# Shaping a minibinder against UPF0102 protein A3G21_09875

The target is A3G21_09875, a bacterial protein of the UPF0102 family. Its site combines an arginine-rich patch, a helix with exposed nonpolar side chains, and a loop running into a strand.

Target sequence: MARQAFGKCGEDLAVEELERRGYAILERRYRTRRGEIDIVARDGDVLVFVEVKARATTDFGTAAEAVTARKQRRLVWMATDYLARHCPVYPQCRFDVVAIDGVGESQQLTVYTNAFDAY

Starting binder, 91 residues: MSAREAYLQRLIRIYQAVREDPSNPFAPAIRKDLRVRIKALVEYFGEDDPQVQELLALVAADLAEDDDDDEEFYAEIAKDTVEYARRLDDQ

The predicted pose of the binder on its target:
Amino acid sequence: MARQAFGKCGEDLAVEELERRGYAILERRYRTRRGEIDIVARDGDVLVFVEVKARATTDFGTAAEAVTARKQRRLVWMATDYLARHCPVYPQCRFDVVAIDGVGESQQLTVYTNAFDAY
Amino acid sequence: MSAREAYLQRLIRIYQAVREDPSNPFAPAIRKDLRVRIKALVEYFGEDDPQVQELLALVAADLAEDDDDDEEFYAEIAKDTVEYARRLDDQ
């Protein structure tokens, strides 16, 4: 509920920040029967699967800390489906997190590249 | 070639590419996911192509070397993969 409303606004902000960093946005809300990837993008030749994590508070016990090994496996599952359906040539790929903390004009965005290596 | 068979062939191509690409930090996880999917499709649909059967032997050997004990998660991948491939047959 709150994530849906906040995630929609947060997803737009995440796309803007990623484009500012030179990413090319390929898809938003890529869905499978097992879930959804928030953003699929390219950073140069690298295919990037992006999760947008948002918190409504200014408490910086961070959104990036919420990714678990089980979530990683499901993201790999969904990314493998994307590769199989849309990529005739296997690209280098990675998983990024865009963490959005705060609300309104106090929102702060952080991009964590290769975020799942931290686990 | 049927849509199901095309899907299997694409999984095989990706598996071969990932196996030869050590620079991808997620390659082990992707390879394990693909091994499970390829094995499930070949076993469920009875693929008899000798080249695919040779790949299955490699896939099975690689699975035997894995020490990941989350069998329930990978059984779910296998089931989901077969269900998806069946839907491709219904198109």

All structures and outcomes here are computed rather than measured, so real binding may differ. Each mutant is made from the current lead, initially the starting binder. Substitutions are always in the binder, and target residues are labelled as such.

## The arginine patch and its surroundings

Problem: V18 rests against target Y90, and R87 sits near the like-charged target R33. What does V18->F + R87->E do?

Solution: The mutant performs about the same in silico and is not kept. F18 meets target L83 and E87 forms a salt bridge with target R33, without evident net benefit.

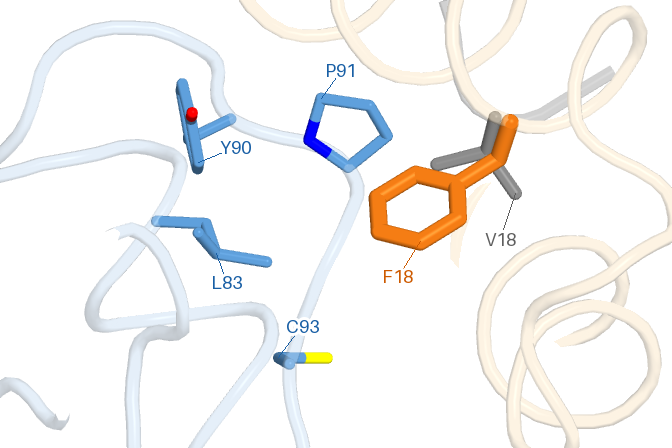
V18->F, with the old side chain gray, the new one orange, and target L83, Y90, P91 and C93 blue. The close-ups each come from a single predicted structure, whose polar contacts are dashed; the discussion ignores those that don't recur across predictions.

Problem: Y74 grazes target R73, while E76 pairs with target R34 and R74 and touches target W77. How does Y74->W + E76->S fare?

Solution: It is far less likely to bind, by the model, which finds no reliable placement. Lost salt bridges or tryptophan's bulk could be responsible.

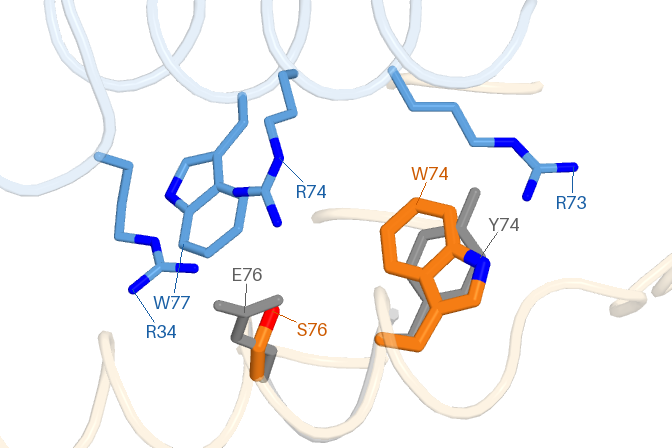
Y74->W + E76->S laid onto the earlier pose, beside target R34, R73, R74 and W77.

Problem: D33 touches target T80, and D68 forms a salt bridge with target R73. What follows from D33->L + D68->W?

Solution: This pair underperforms badly in silico, leaving the binding arrangement uncertain. Trading two acids for greasy side chains may suit this positively charged region poorly.

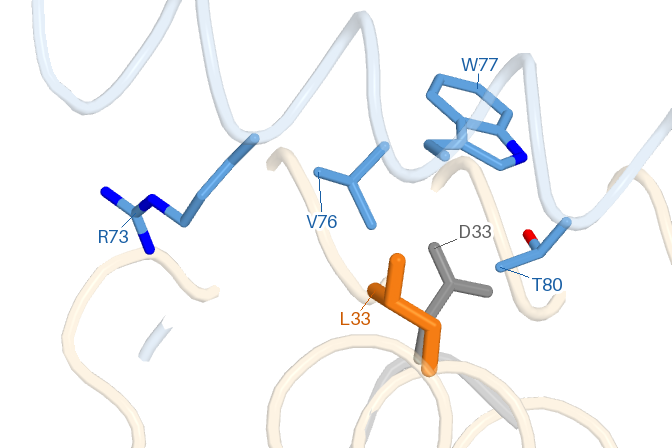
D33->L with target R73, V76, W77 and T80.

## The target's loop and adjoining helix

Problem: In the binder's loop, D21 skims target Y90 and P25 skims target C93, N114 and D117. R37 contacts target W77, T80 and D81. What about D21->W + P25->H + R37->K?

Solution: The mutant outperforms in silico and becomes the current lead. W21 lies across target P91, Q92 and C93 and hydrogen-bonds to target Y90's backbone. H25 meets target D117, while K37 makes little contact. The broad tryptophan ring plausibly helps, though its effect is not isolated.

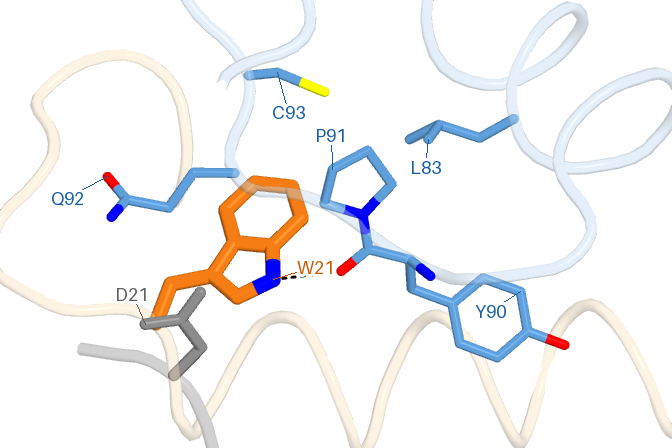
D21->W with target Y90, P91, Q92 and C93.

Problem: I14 nestles among target L83, A84 and Y90, and P22 touches target Q92. How does I14->A + P22->L compare?

Solution: By the model, binding is much less likely. A14 keeps only target Y90, and L22 has no lasting contact. Alanine probably leaves the nonpolar patch underfilled.

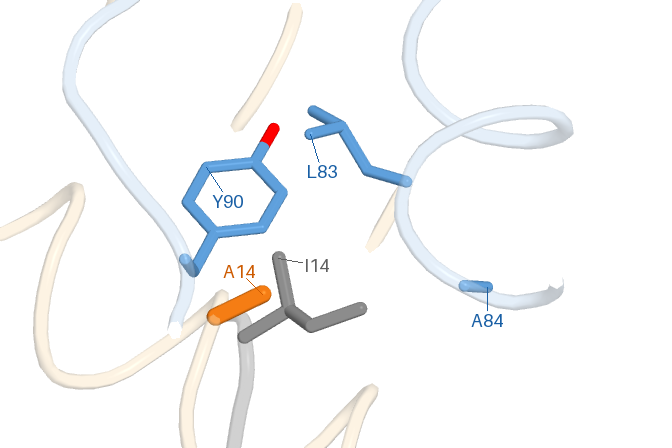
I14->A with target L83, A84 and Y90.

Problem: I14 covers that same patch, while D33 touches target V76 and W77 and hydrogen-bonds to target T80. What does I14->S + D33->T bring?

Solution: It underperforms heavily in silico. S14 reaches only target Y90, and T33 touches target T80 without the hydrogen bond. Small, polar serine seems a poor match for the patch.

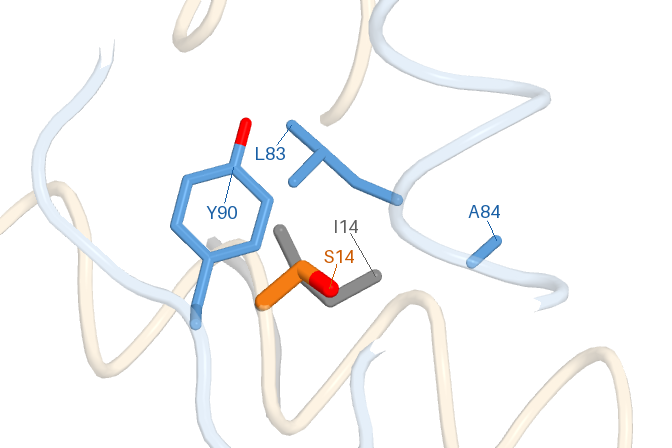
I14->S beside target L83, A84 and Y90.

Problem: D33 bonds to target T80, E76 pairs with target R34, and Y84 leans on target R85. What happens with D33->G + E76->P + Y84->F?

Solution: Binding is about as likely, by the model, and the current lead stays. G33 and F84 make little contact, but P76 sits against target R34 and W77. That packing may offset the lost polar interactions.

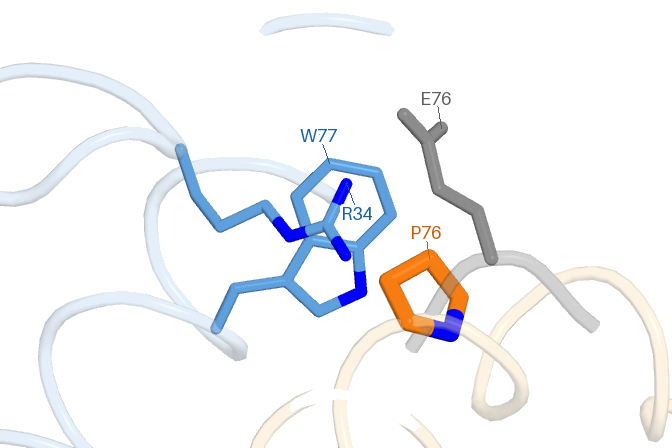
E76->P with target R34 and W77.

Problem: R10 hydrogen-bonds to the backbone of target A84 and C87, and W21 covers target P91 to C93. Where does R10->K + W21->S land?

Solution: The mutant is far less likely to bind, by the model. K10 retains only the bond to target C87, and S21 disengages. Losing both arginine's branched donor group and tryptophan's surface probably loosens this end.

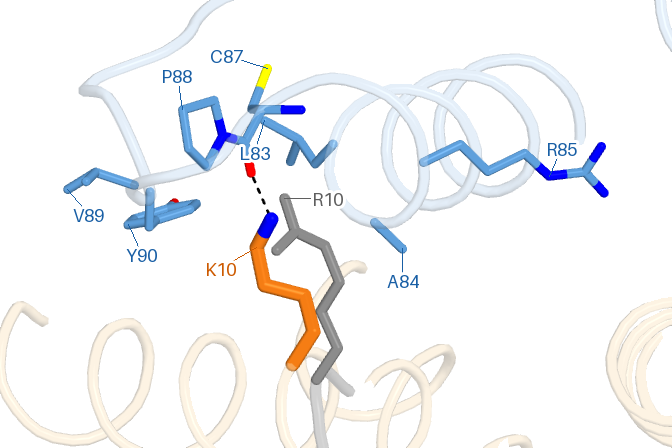
R10->K with target A84, C87 and Y90.

Problem: V18 now has no stable partner, and Y74 rests on target R73. What comes of V18->Y + Y74->N?

Solution: This mutant is more likely to bind, by the model, and takes over as the current lead. Y18 touches target L83 and Q92 and hydrogen-bonds to the backbone of target P91 and C93. N74 bonds to target R73. Both may contribute by satisfying polar groups.

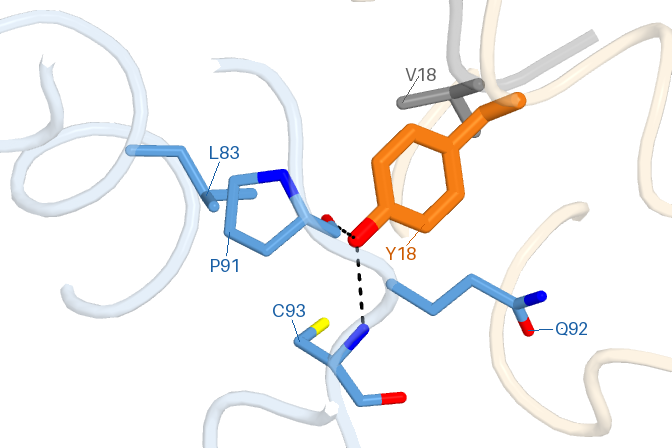
V18->Y with target L83, P91, Q92 and C93.

Problem: Y18 bonds to the target backbone and N74 to target R73. How does Y18->F + N74->Y perform?

Solution: In silico, it underperforms by a wide margin. F18 retains only target L83, and Y74 hardly reaches target R73. Tyrosine's hydroxyl at 18 likely matters, although the bond from 74 disappears too.

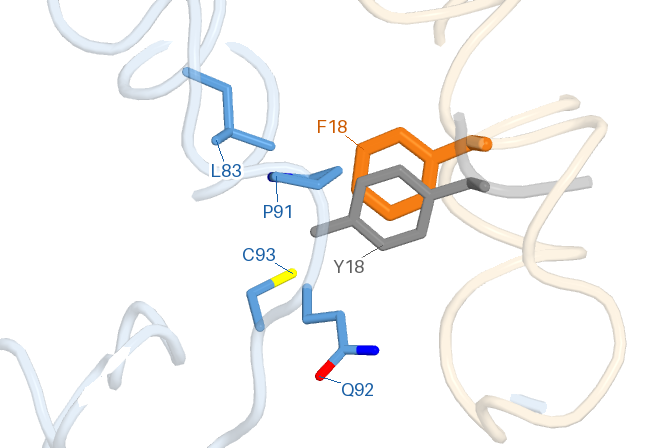
Y18->F with target L83, P91, Q92 and C93.

## The central helix and neighbouring arginines

Problem: I12 has no regular contact, H25 brushes target N114, F116 and D117, and D33 engages target W77 and T80. What does I12->K + H25->L + D33->N change?

Solution: Binding becomes far less likely, by the model. K12 and L25 offer little contact, and N33 keeps target W77 but loses target T80. Since glycine at 33 is tolerated in an earlier mutant, these contacts do not fully explain the drop.

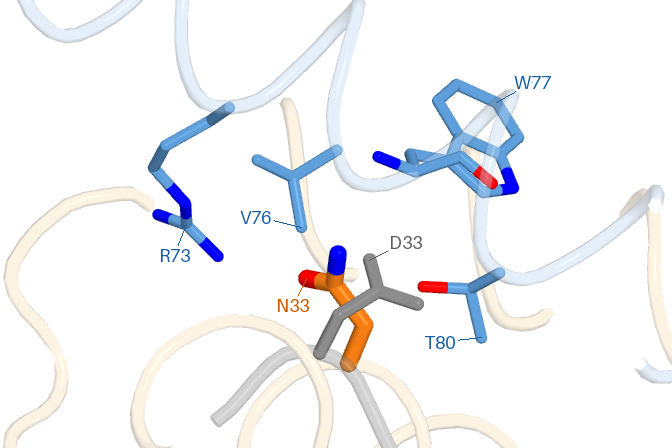
D33->N with target R73, V76, W77 and T80.

Problem: Y18 bonds to target P91 and C93, while E76 now pairs with target R74 and touches target W77. What about Y18->F + E76->R?

Solution: The pair underperforms sharply in silico. F18 touches target L83, P91 and C93 without hydrogen bonds, and R76 approaches target R74. Charge repulsion may compound the missing hydroxyl.

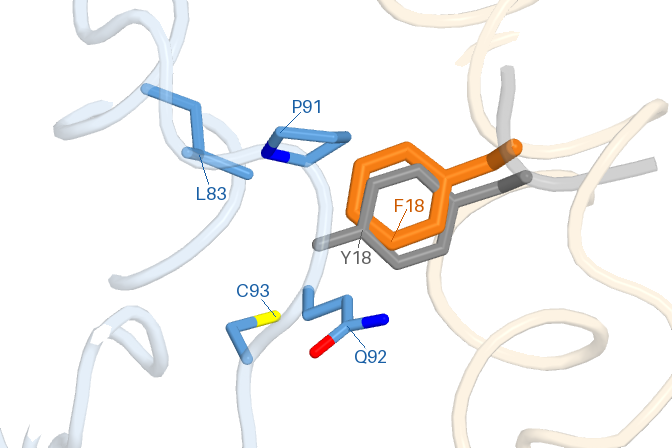
Y18->F beside target L83, P91, Q92 and C93.

Problem: D33 bonds to target T80, E76 pairs with target R74, and both touch target W77. How does D33->G + E76->M turn out?

Solution: It is less likely to bind, by the model. G33 scarcely meets target T80, and M76 lies against target R34. Flexible methionine may compensate for the lost polar contacts less well than proline, though the surrounding design also differs.

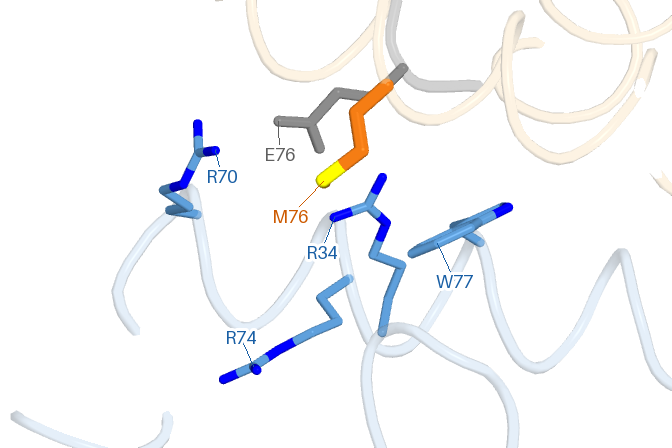
E76->M with target R34, R70, R74 and W77.

## The target's strand and helix face

Problem: F26 covers target R94, F95, N114, F116 and A118, and I30 touches target T80 and C93. K37 bonds to target T80 and pairs with target D81. What results from F26->I + I30->L + K37->E?

Solution: The trio underperforms in silico. I26 touches just target C93 and F95, while L30 and E37 make only glancing contacts. Thinner packing and the reversed charge are both plausible causes.

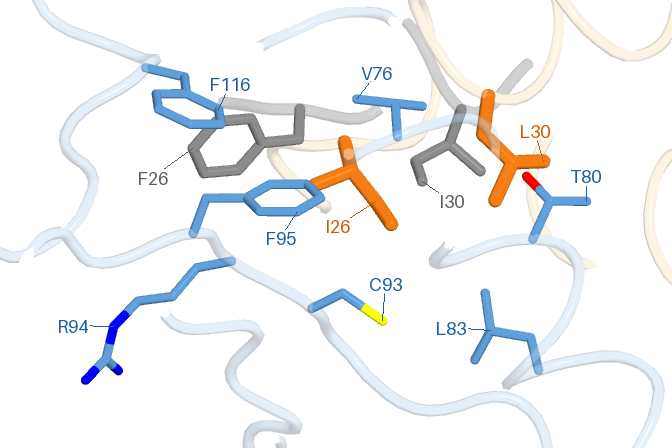
F26->I + I30->L with target V76, T80, C93, F95 and F116.

Problem: F26 lies on the target strand and target F116, and Y84 rests on target R85. What is the effect of F26->M + Y84->A?

Solution: It outperforms the current lead in silico and replaces it. M26 fits against target C93, R94, F95 and F116, while binder A84 makes little contact. Binder Y7 gains a hydrogen bond to target D81. Unbranched methionine may follow the strand more comfortably, but either substitution could explain the gain.

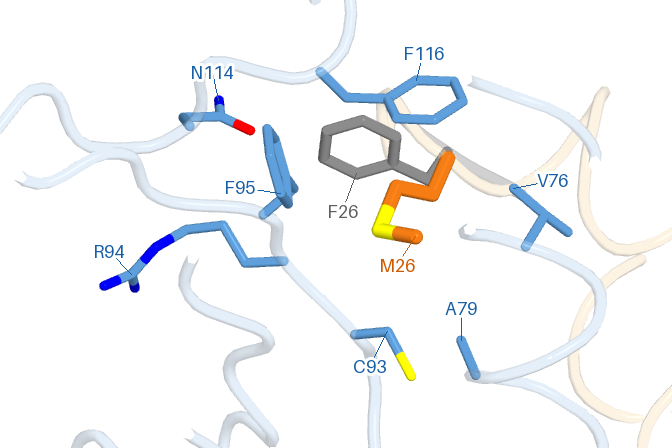
F26->M with target C93, R94, F95 and F116.

Problem: R10 bonds to target A84's backbone and touches target Y90, while I30 sits on target V76 and T80. How does R10->L + I30->Y do?

Solution: By the model, it is much less likely to bind, and no dependable complex emerges. Leucine's side chain cannot donate a hydrogen bond, and tyrosine may crowd the target helix.

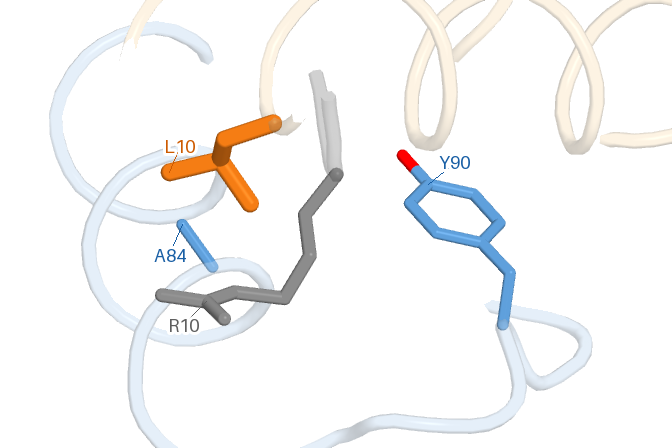
R10->L with target A84 and Y90.

Problem: I14 contacts target L83, A84 and Y90, W21 covers target P91 and Q92, and H25 engages target N114 and D117. What does I14->L + W21->N + H25->N yield?

Solution: The mutant underperforms greatly in silico, and the binder shifts. L14 loses target Y90, which N21 only grazes, while N25 bonds to target Q92 and C93. The new bonds apparently cannot replace the lost packing.

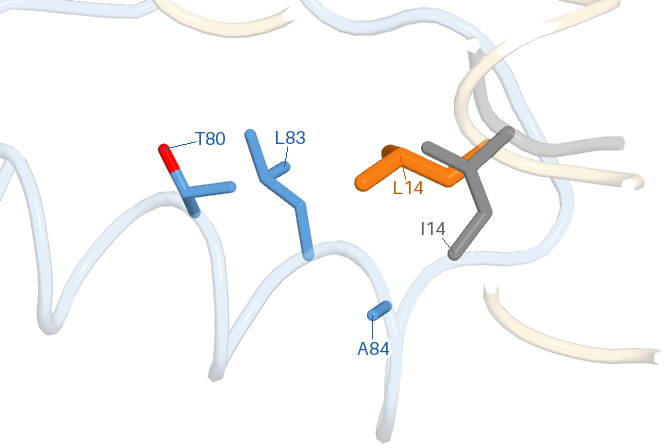
I14->L with target T80, L83 and A84, the old binder laid onto the new pose.

## The whole interface

The best design carries V18->Y + D21->W + P25->H + F26->M + R37->K + Y74->N + Y84->A. By the model, it is far more likely to bind than the starting binder, and its interface is confidently predicted.

Final binder: MSAREAYLQRLIRIYQAYREWPSNHMAPAIRKDLRVKIKALVEYFGEDDPQVQELLALVAADLAEDDDDDEEFNAEIAKDTVEAARRLDDQ

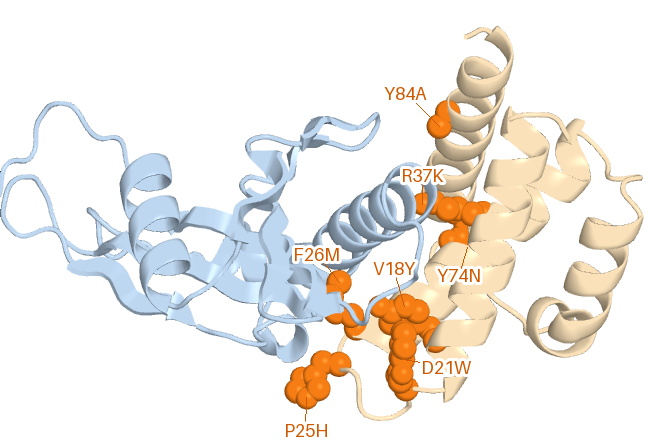
The final complex, with the target pale blue, the binder pale orange and side chains that differ from the start as orange spheres.

Because substitutions always come in groups, preferences at single positions remain inferences. At the target's loop, the predictions favor a binder with backbone hydrogen-bond partners at R10 and Y18, a snug nonpolar I14 and a broad aromatic W21. Along the target's strand and helix, they favor flexible, nonpolar M26 and compact I30, with D33 and K37 bonding to target T80. Facing the arginines, they favor polar N74 and acidic E76 and D80, although proline at 76 is tolerated in one combination.

They argue against shrinking binder positions 14 or 21, removing the hydroxyl at 18, crowding 30, or setting like charges together with an acid at 37 or arginine at 76.